# Tuning a minibinder against mannosyltransferase B

A tyrosine near the end of the chain offers both an aromatic ring and a backbone hydrogen-bonding site on this target, mannosyltransferase B from Ferroplasma acidarmanus. The sequence shown may be just one domain of the protein.

Target sequence: MSSKEQLRKELGLPLDKKLILSVSSDQPRKNIPMVKSVMDNLDSSFKLVRVGIPVGDSITFNDVDTVKINKIYNASDMLFLPTLEEGFGYPVVEAFKTGLPVLTSNIDVIKEVSNGAALLVNPEELKENVEGIYGIMDNHEYYVKKGYERAKYYASSTIKEKLISYYNGIL

The starting binder has 82 residues and three helices: QNFSKEEREKAREYVEEALKMFEKIVEEKKKAKKEGKSSELKQEDLDRIMKVLEEAFDELPAMIDEIIKMFLKKLDEFKKRQ

Predicted structure:
Amino acid sequence: MSSKEQLRKELGLPLDKKLILSVSSDQPRKNIPMVKSVMDNLDSSFKLVRVGIPVGDSITFNDVDTVKINKIYNASDMLFLPTLEEGFGYPVVEAFKTGLPVLTSNIDVIKEVSNGAALLVNPEELKENVEGIYGIMDNHEYYVKKGYERAKYYASSTIKEKLISYYNGIL
Amino acid sequence: QNFSKEEREKAREYVEEALKMFEKIVEEKKKAKKEGKSSELKQEDLDRIMKVLEEAFDELPAMIDEIIKMFLKKLDEFKKRQ
Repeated sequence: MSSKEQLRKELGLPLDKKLILSVSSDQPRKNIPMVKSVMDNLDSSFKLVRVGIPVGDSITFNDVDTVKINKIYNASDMLFLPTLEEGFGYPVVEAFKTGLPVLTSNIDVIKEVSNGAALLVNPEELKENVEGIYGIMDNHEYYVKKGYERAKYYASSTIKEKLISYYNGIL
Repeated sequence: QNFSKEEREKAREYVEEALKMFEKIVEEKKKAKKEGKSSELKQEDLDRIMKVLEEAFDELPAMIDEIIKMFLKKLDEFKKRQ
């Protein structure tokens, strides 16, 4: 039984579905109505997993700690974040670190954060978002690899900054 | 999270090698300072350490976060010994 299958059993998630993960509050800028609309236009092999408020018939988690959220990321097949605005886009980076392919919004902050590792779509165009879901799944391995490459960039930057800071504090 | 014993051991080996390189660089800089030479941490020093860790990232991409945690923990332990 794979790591993903073990996590799905632990979390009460279906083993036989393509799991789309959505992580957000219910703020209007998070564009939850688009998440609902996209799911209504996908075939029955897909299931929505929510961290936040329920959306449609989603399997929903709230009050999750950092360990549980990491398990949910690792149990899922892709992240879908059709946000209209973001400060940093933290769920995108977390997805990259777990090799979770990302479909998200073509906005300036996301372009910078993802640097080509995510599939970017217009968050206000239903057809484009639906096609993006299938695009991620049809090219799944490619986006897993791109995500890990981007995560490596962030990891290297983090460690370099820590080494410099630590060294300056000891000599 | 659900990493094999072999994967965790390999990650640990990379982390220990990178820390050993940092410890060696610190010793070199302390010696240079005693001799009245520059004790500045140079880009080439960082590159030596990062080469090891980036090899770990390439081989174990799913473990990048765990490798960071392991390294930072050992770095803190090294700091306490100074």

That tyrosine is the target's Y167. It belongs to a helical strip that includes the nonpolar I159, L163, I164 and I170, with K152 and A155 farther up the chain. All structures and binding outcomes here are computed, and none has been measured. Each mutant carries one substitution and is compared with the parent, the best design up to that point.

## 1. L46A

L46, in the binder's second helix, rests against the target's L163 and I164. What happens when it shrinks to alanine?

Predicted binding is weaker, and the parent stays. A46 touches I164 and K160 but no longer reaches L163. Elsewhere, binder F22 loses Y167 and binder K30 loses L171. A new salt bridge from binder D47 to K160 and a backbone hydrogen bond from binder L41 to N168 do not compensate. A methyl group is probably too small to cover this hydrophobic patch.

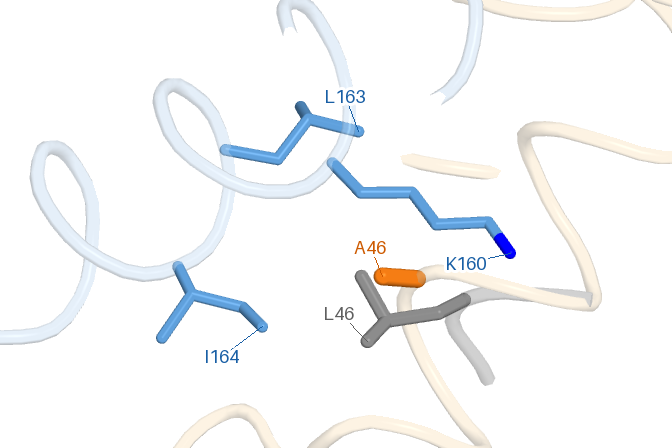
L46A beside target K160, L163 and I164, with the old side chain in gray, the new one in orange and the target's residues in blue. Throughout, dashed lines are the polar contacts of just the one model drawn; the text counts only contacts that most of the models share.

## 2. K33M

K33, in the binder's first helix, only grazes the target's terminal L171. How does methionine fare here?

Predicted binding is about the same, so K33 remains. M33 does settle against L171, a natural nonpolar pairing, but a contact at the very tip of the chain may be worth little.

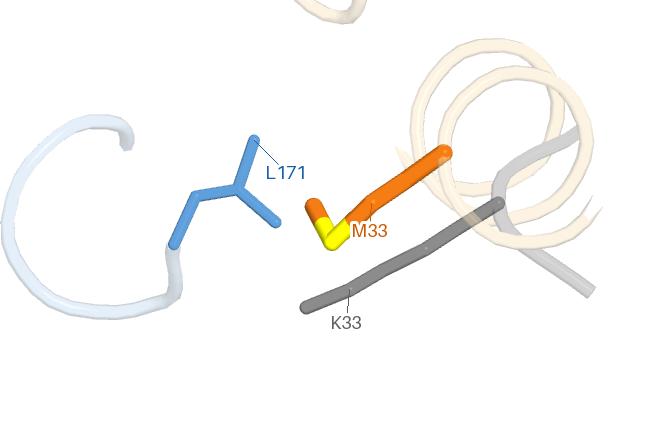
K33M next to target L171.

## 3. N2D

N2 lies in the binder's opening loop, in faint contact with the target's Q6. What does a negative charge do here?

It leaves predicted binding essentially unchanged, and the parent is kept. D2 has no lasting contact with the target, which suggests that this position contributes little.

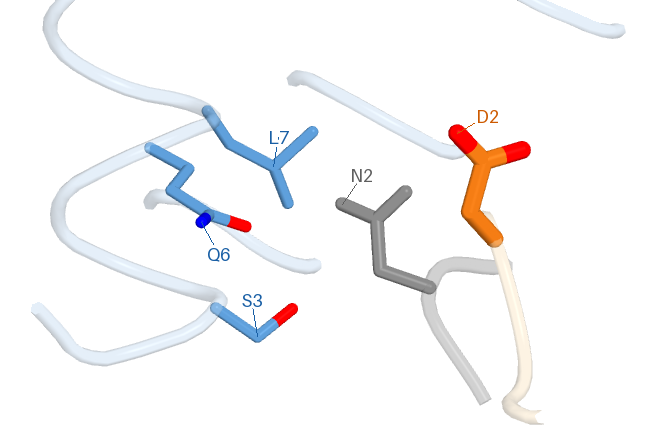
N2D near target S3, Q6 and L7.

## 4. L53P

L53, in the binder's second helix, leans on the target's I159. What follows from putting proline there?

The mutant is predicted to bind about as well as the parent and is not adopted. P53 hardly reaches I159, but binder F57 now touches that residue and may make up the loss. Proline usually strains a helix, so this tolerance deserves caution.

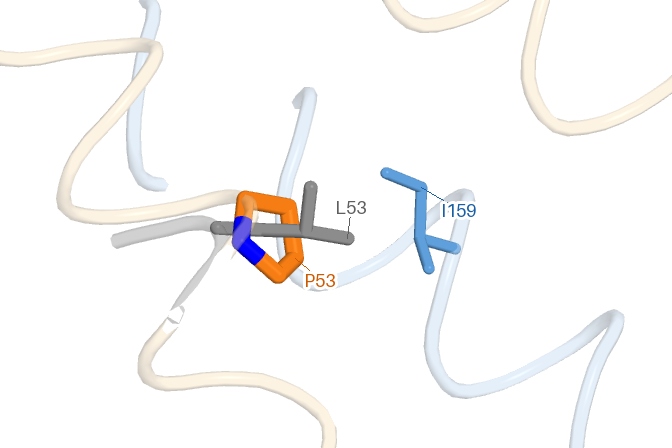
L53P beside target I159.

## 5. A62L

A62 sits in the loop between the binder's second and third helices, just brushing the target's Y148. Does the larger leucine change anything?

Predicted binding holds level, and alanine stays. L62 lies against Y148, while binder I64 loses its contact with K152. The gain and the loss may cancel.

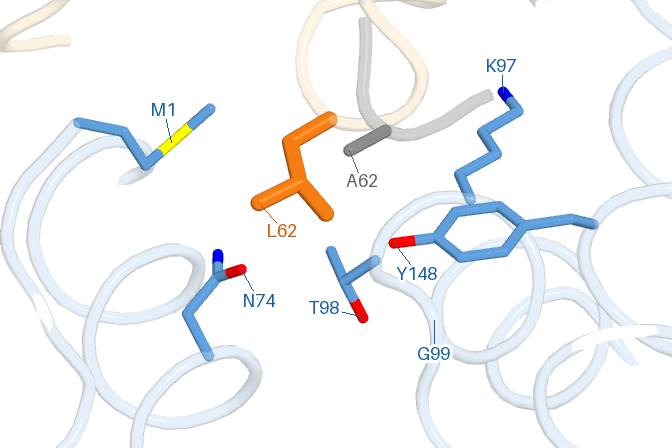
A62L with target residues including K97, T98 and Y148.

## 6. S39G

S39, in the loop after the binder's first helix, forms a backbone hydrogen bond with the target's Y167. What is the effect of removing its side chain?

There is no real change in predicted binding, and the parent stands. G39 keeps the bond, which needs only main-chain atoms. Binder F22 and K30 lose Y167 and L171 respectively, as they do with L46A, so those losses alone seem unlikely to explain that earlier result.

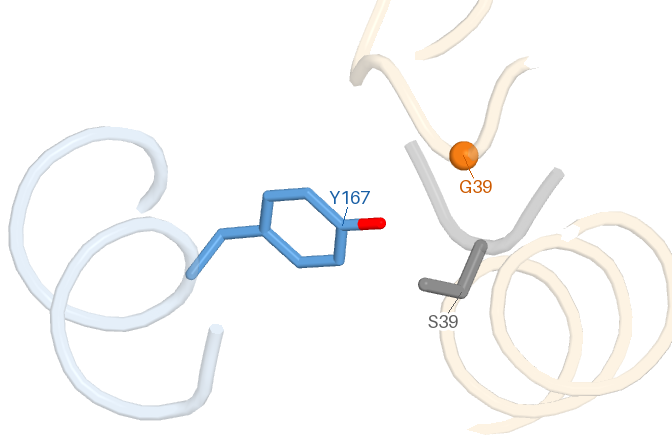
S39G next to target Y167.

## 7. K29L

The binder's K29, in the first helix, lies along the target's Y167. How does leucine compare?

The two are about equal in predicted binding, so lysine is retained. L29 also contacts Y167, suggesting that the ring needs only a hydrocarbon neighbor, which either residue supplies. The binder's D47 gains a salt bridge to K160, while its F22 and K30 again let go of Y167 and L171.

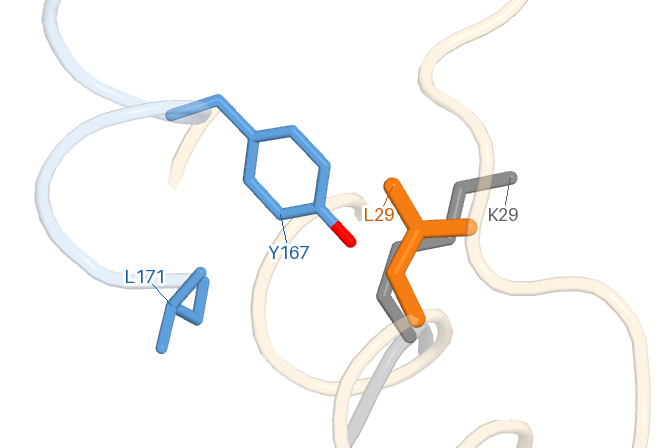
K29L near target Y167 and L171.

## 8. K79A

K79, near the end of the binder's third helix, rests on the target's Y166. What comes of trimming it to alanine?

Predicted binding is stronger, and this mutant becomes the parent. A79 still touches Y166 and also reaches I170. A small, helix-favoring residue probably lets this end of the binder sit closer, without a long charged chain pressed against a largely nonpolar surface.

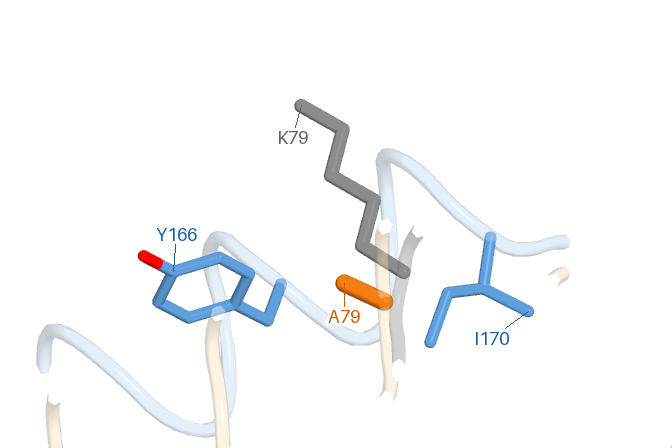
K79A beside target Y166 and I170.

## 9. D76E

In the new parent, the third helix's D76 lies against the target's Y166 and hydrogen bonds to it. What if the acid is one carbon longer?

Predicted binding barely moves, and D76 is kept. E76 stays against Y166 but loses the hydrogen bond, which therefore seems dispensable. Nearby, binder L75 gains K162 and binder I68 loses I159.

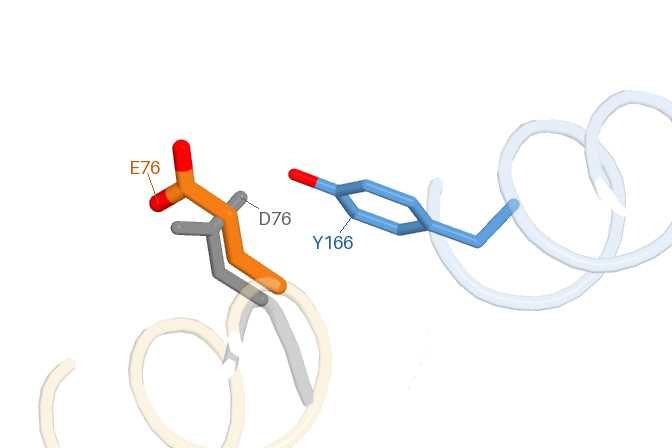
D76E next to target Y166.

## 10. I49V

I49, in the binder's second helix, touches the target's L163. How does the shorter valine perform?

It matches isoleucine in predicted binding, leaving the parent in place. V49 still reaches L163, and binder D65 adds a contact with K97. A branched nonpolar side chain of either size appears sufficient.

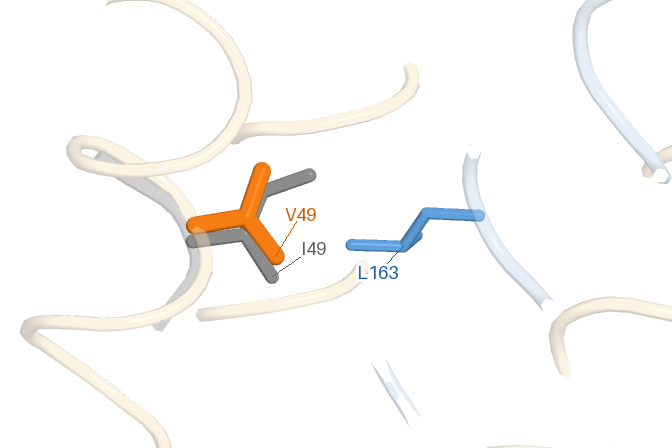
I49V beside target L163.

## 11. V26Y

The binder's V26, in the first helix, meets the target's Y167 and I170. What does a bulky tyrosine do in its place?

Predicted binding stays much as it was, and valine remains. Y26 keeps both partners, extends to L171 and hydrogen bonds to the backbone of I170. There is evidently room for the ring, but as with K33M, extra contact at the target's tip brings no predicted gain.

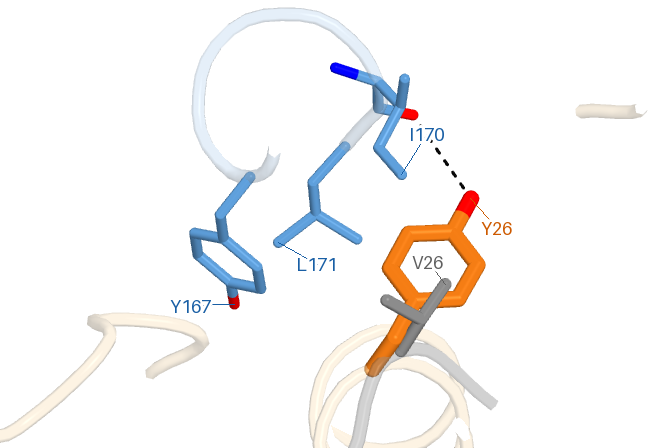
V26Y with target Y167, I170 and L171.

## 12. I68E

I68, in the binder's third helix, contacts the target's A155 and I159. What happens when this hydrophobic residue becomes glutamate?

The substitution gives stronger predicted binding and joins K79A in the parent. E68 keeps both contacts and adds T158, while binder L72 gains I159 and binder L75 gains K162. Glutamate's carbon chain may preserve the packing while its charged tip suits the more polar edge near T158. It shows no salt bridge or hydrogen bond to the target, so the contacts explain the gain only in part.

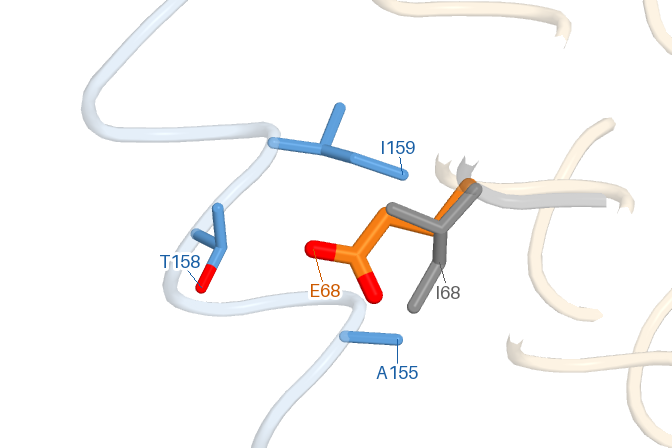
I68E beside target A155, T158 and I159.

## 13. F57L

F57, in the binder's second helix, covers the target's K152 and A155. How does leucine do in place of the ring?

This mutant has weaker predicted binding and is set aside. L57 keeps K152 but loses A155. The far end also shifts: binder I25, K29 and S39 form new interactions with Y167, while binder V26 loses Y167 and binder F78 loses I170. The broad ring probably fills space over the small A155 that leucine cannot, helping to seat the binder.

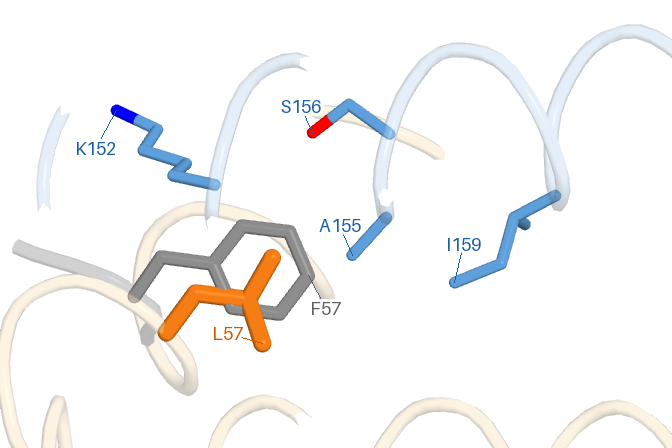
F57L with target K152, A155, S156 and I159.

## 14. F71L

The binder's F71, in the third helix, spans the target's I159 and L163. What does the same ring-to-leucine substitution do here?

Predicted binding is comparable to the parent's, and F71 stays. L71 holds I159 but not L163. The binder's L72 and L75 lose I159 and K162 respectively, and its F22 gains Y166. Other binder residues also cover L163, which may cushion the change.

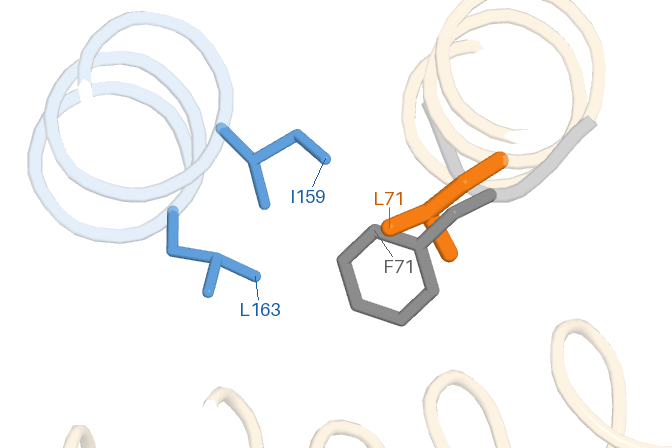
F71L beside target I159 and L163.

## 15. F71Y

Tyrosine adds a hydroxyl to that same binder ring, which lies on the target's I159 and L163. Does the polar group matter?

It makes little difference to predicted binding, and the parent is retained. Y71 keeps both contacts, though binder L75 loses K162. Taken with F71L, this suggests that the position accepts a range of sizeable, mostly nonpolar side chains.

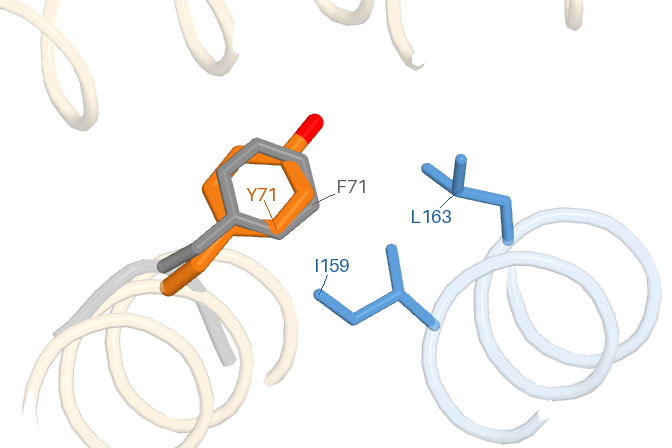
F71Y beside target I159 and L163.

## 16. D76E

The binder's D76 still touches and hydrogen bonds to the target's Y166, but the parent now includes I68E. How does glutamate at position 76 fare in this background?

Predicted binding is again level, so the substitution is not carried forward. E76 keeps the contact and gives up the hydrogen bond, as before. Binder Q1 gains a distant contact with N74, to no evident effect.

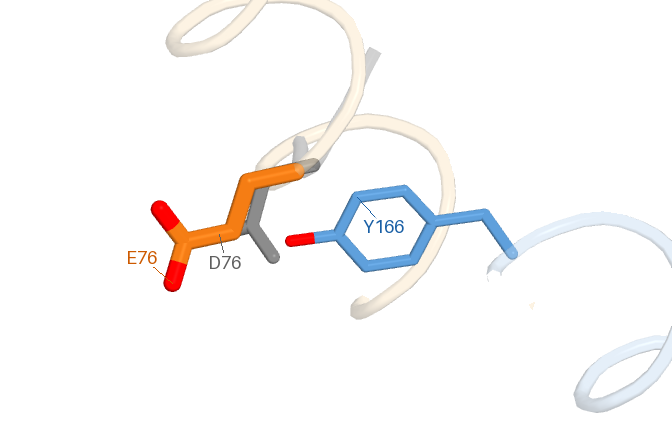
D76E next to target Y166, in the parent carrying I68E.

## The resulting design

The best design overall carries K79A and I68E. Its predicted binding is far stronger than that of the starting design, and its interface is modelled with confidence.

Final sequence: QNFSKEEREKAREYVEEALKMFEKIVEEKKKAKKEGKSSELKQEDLDRIMKVLEEAFDELPAMIDEIEKMFLKKLDEFAKRQ

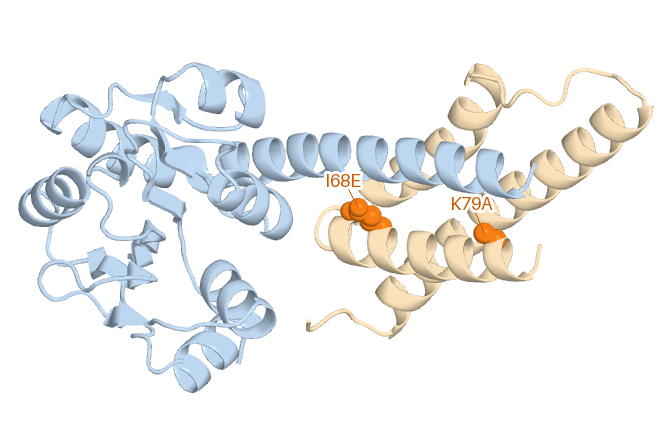
The whole final complex, with the target in pale blue, the binder in pale orange and the side chains that differ from the start as orange spheres.

## What this target wants

The predictions favor broad nonpolar coverage of the target's strip from A155 to I170. The clearest preferences are for leucine over alanine at binder position 46, against L163 and I164, and for phenylalanine over leucine at 57, over K152 and A155. Binder positions 49 and 71 also cover the strip but tolerate modest changes in size. Binder F22, M50, L72 and L75 add to this surface, and D58 and D65 form salt bridges with the target's K152 and K97, though none of these is varied here.

Along the binder's third helix, the predictions favor a small alanine at 79 beside the target's Y166, and glutamate at 68 beside T158. Around the target's Y167, either side chain tried at binder positions 26, 29 and 39 serves.

Avoid shrinking the side chains at 46 and 57, and avoid a long, charged lysine at 79. Extra contacts with the target's L171 or Y148 bring no predicted benefit in these mutants, so a design should not be judged by added contacts alone.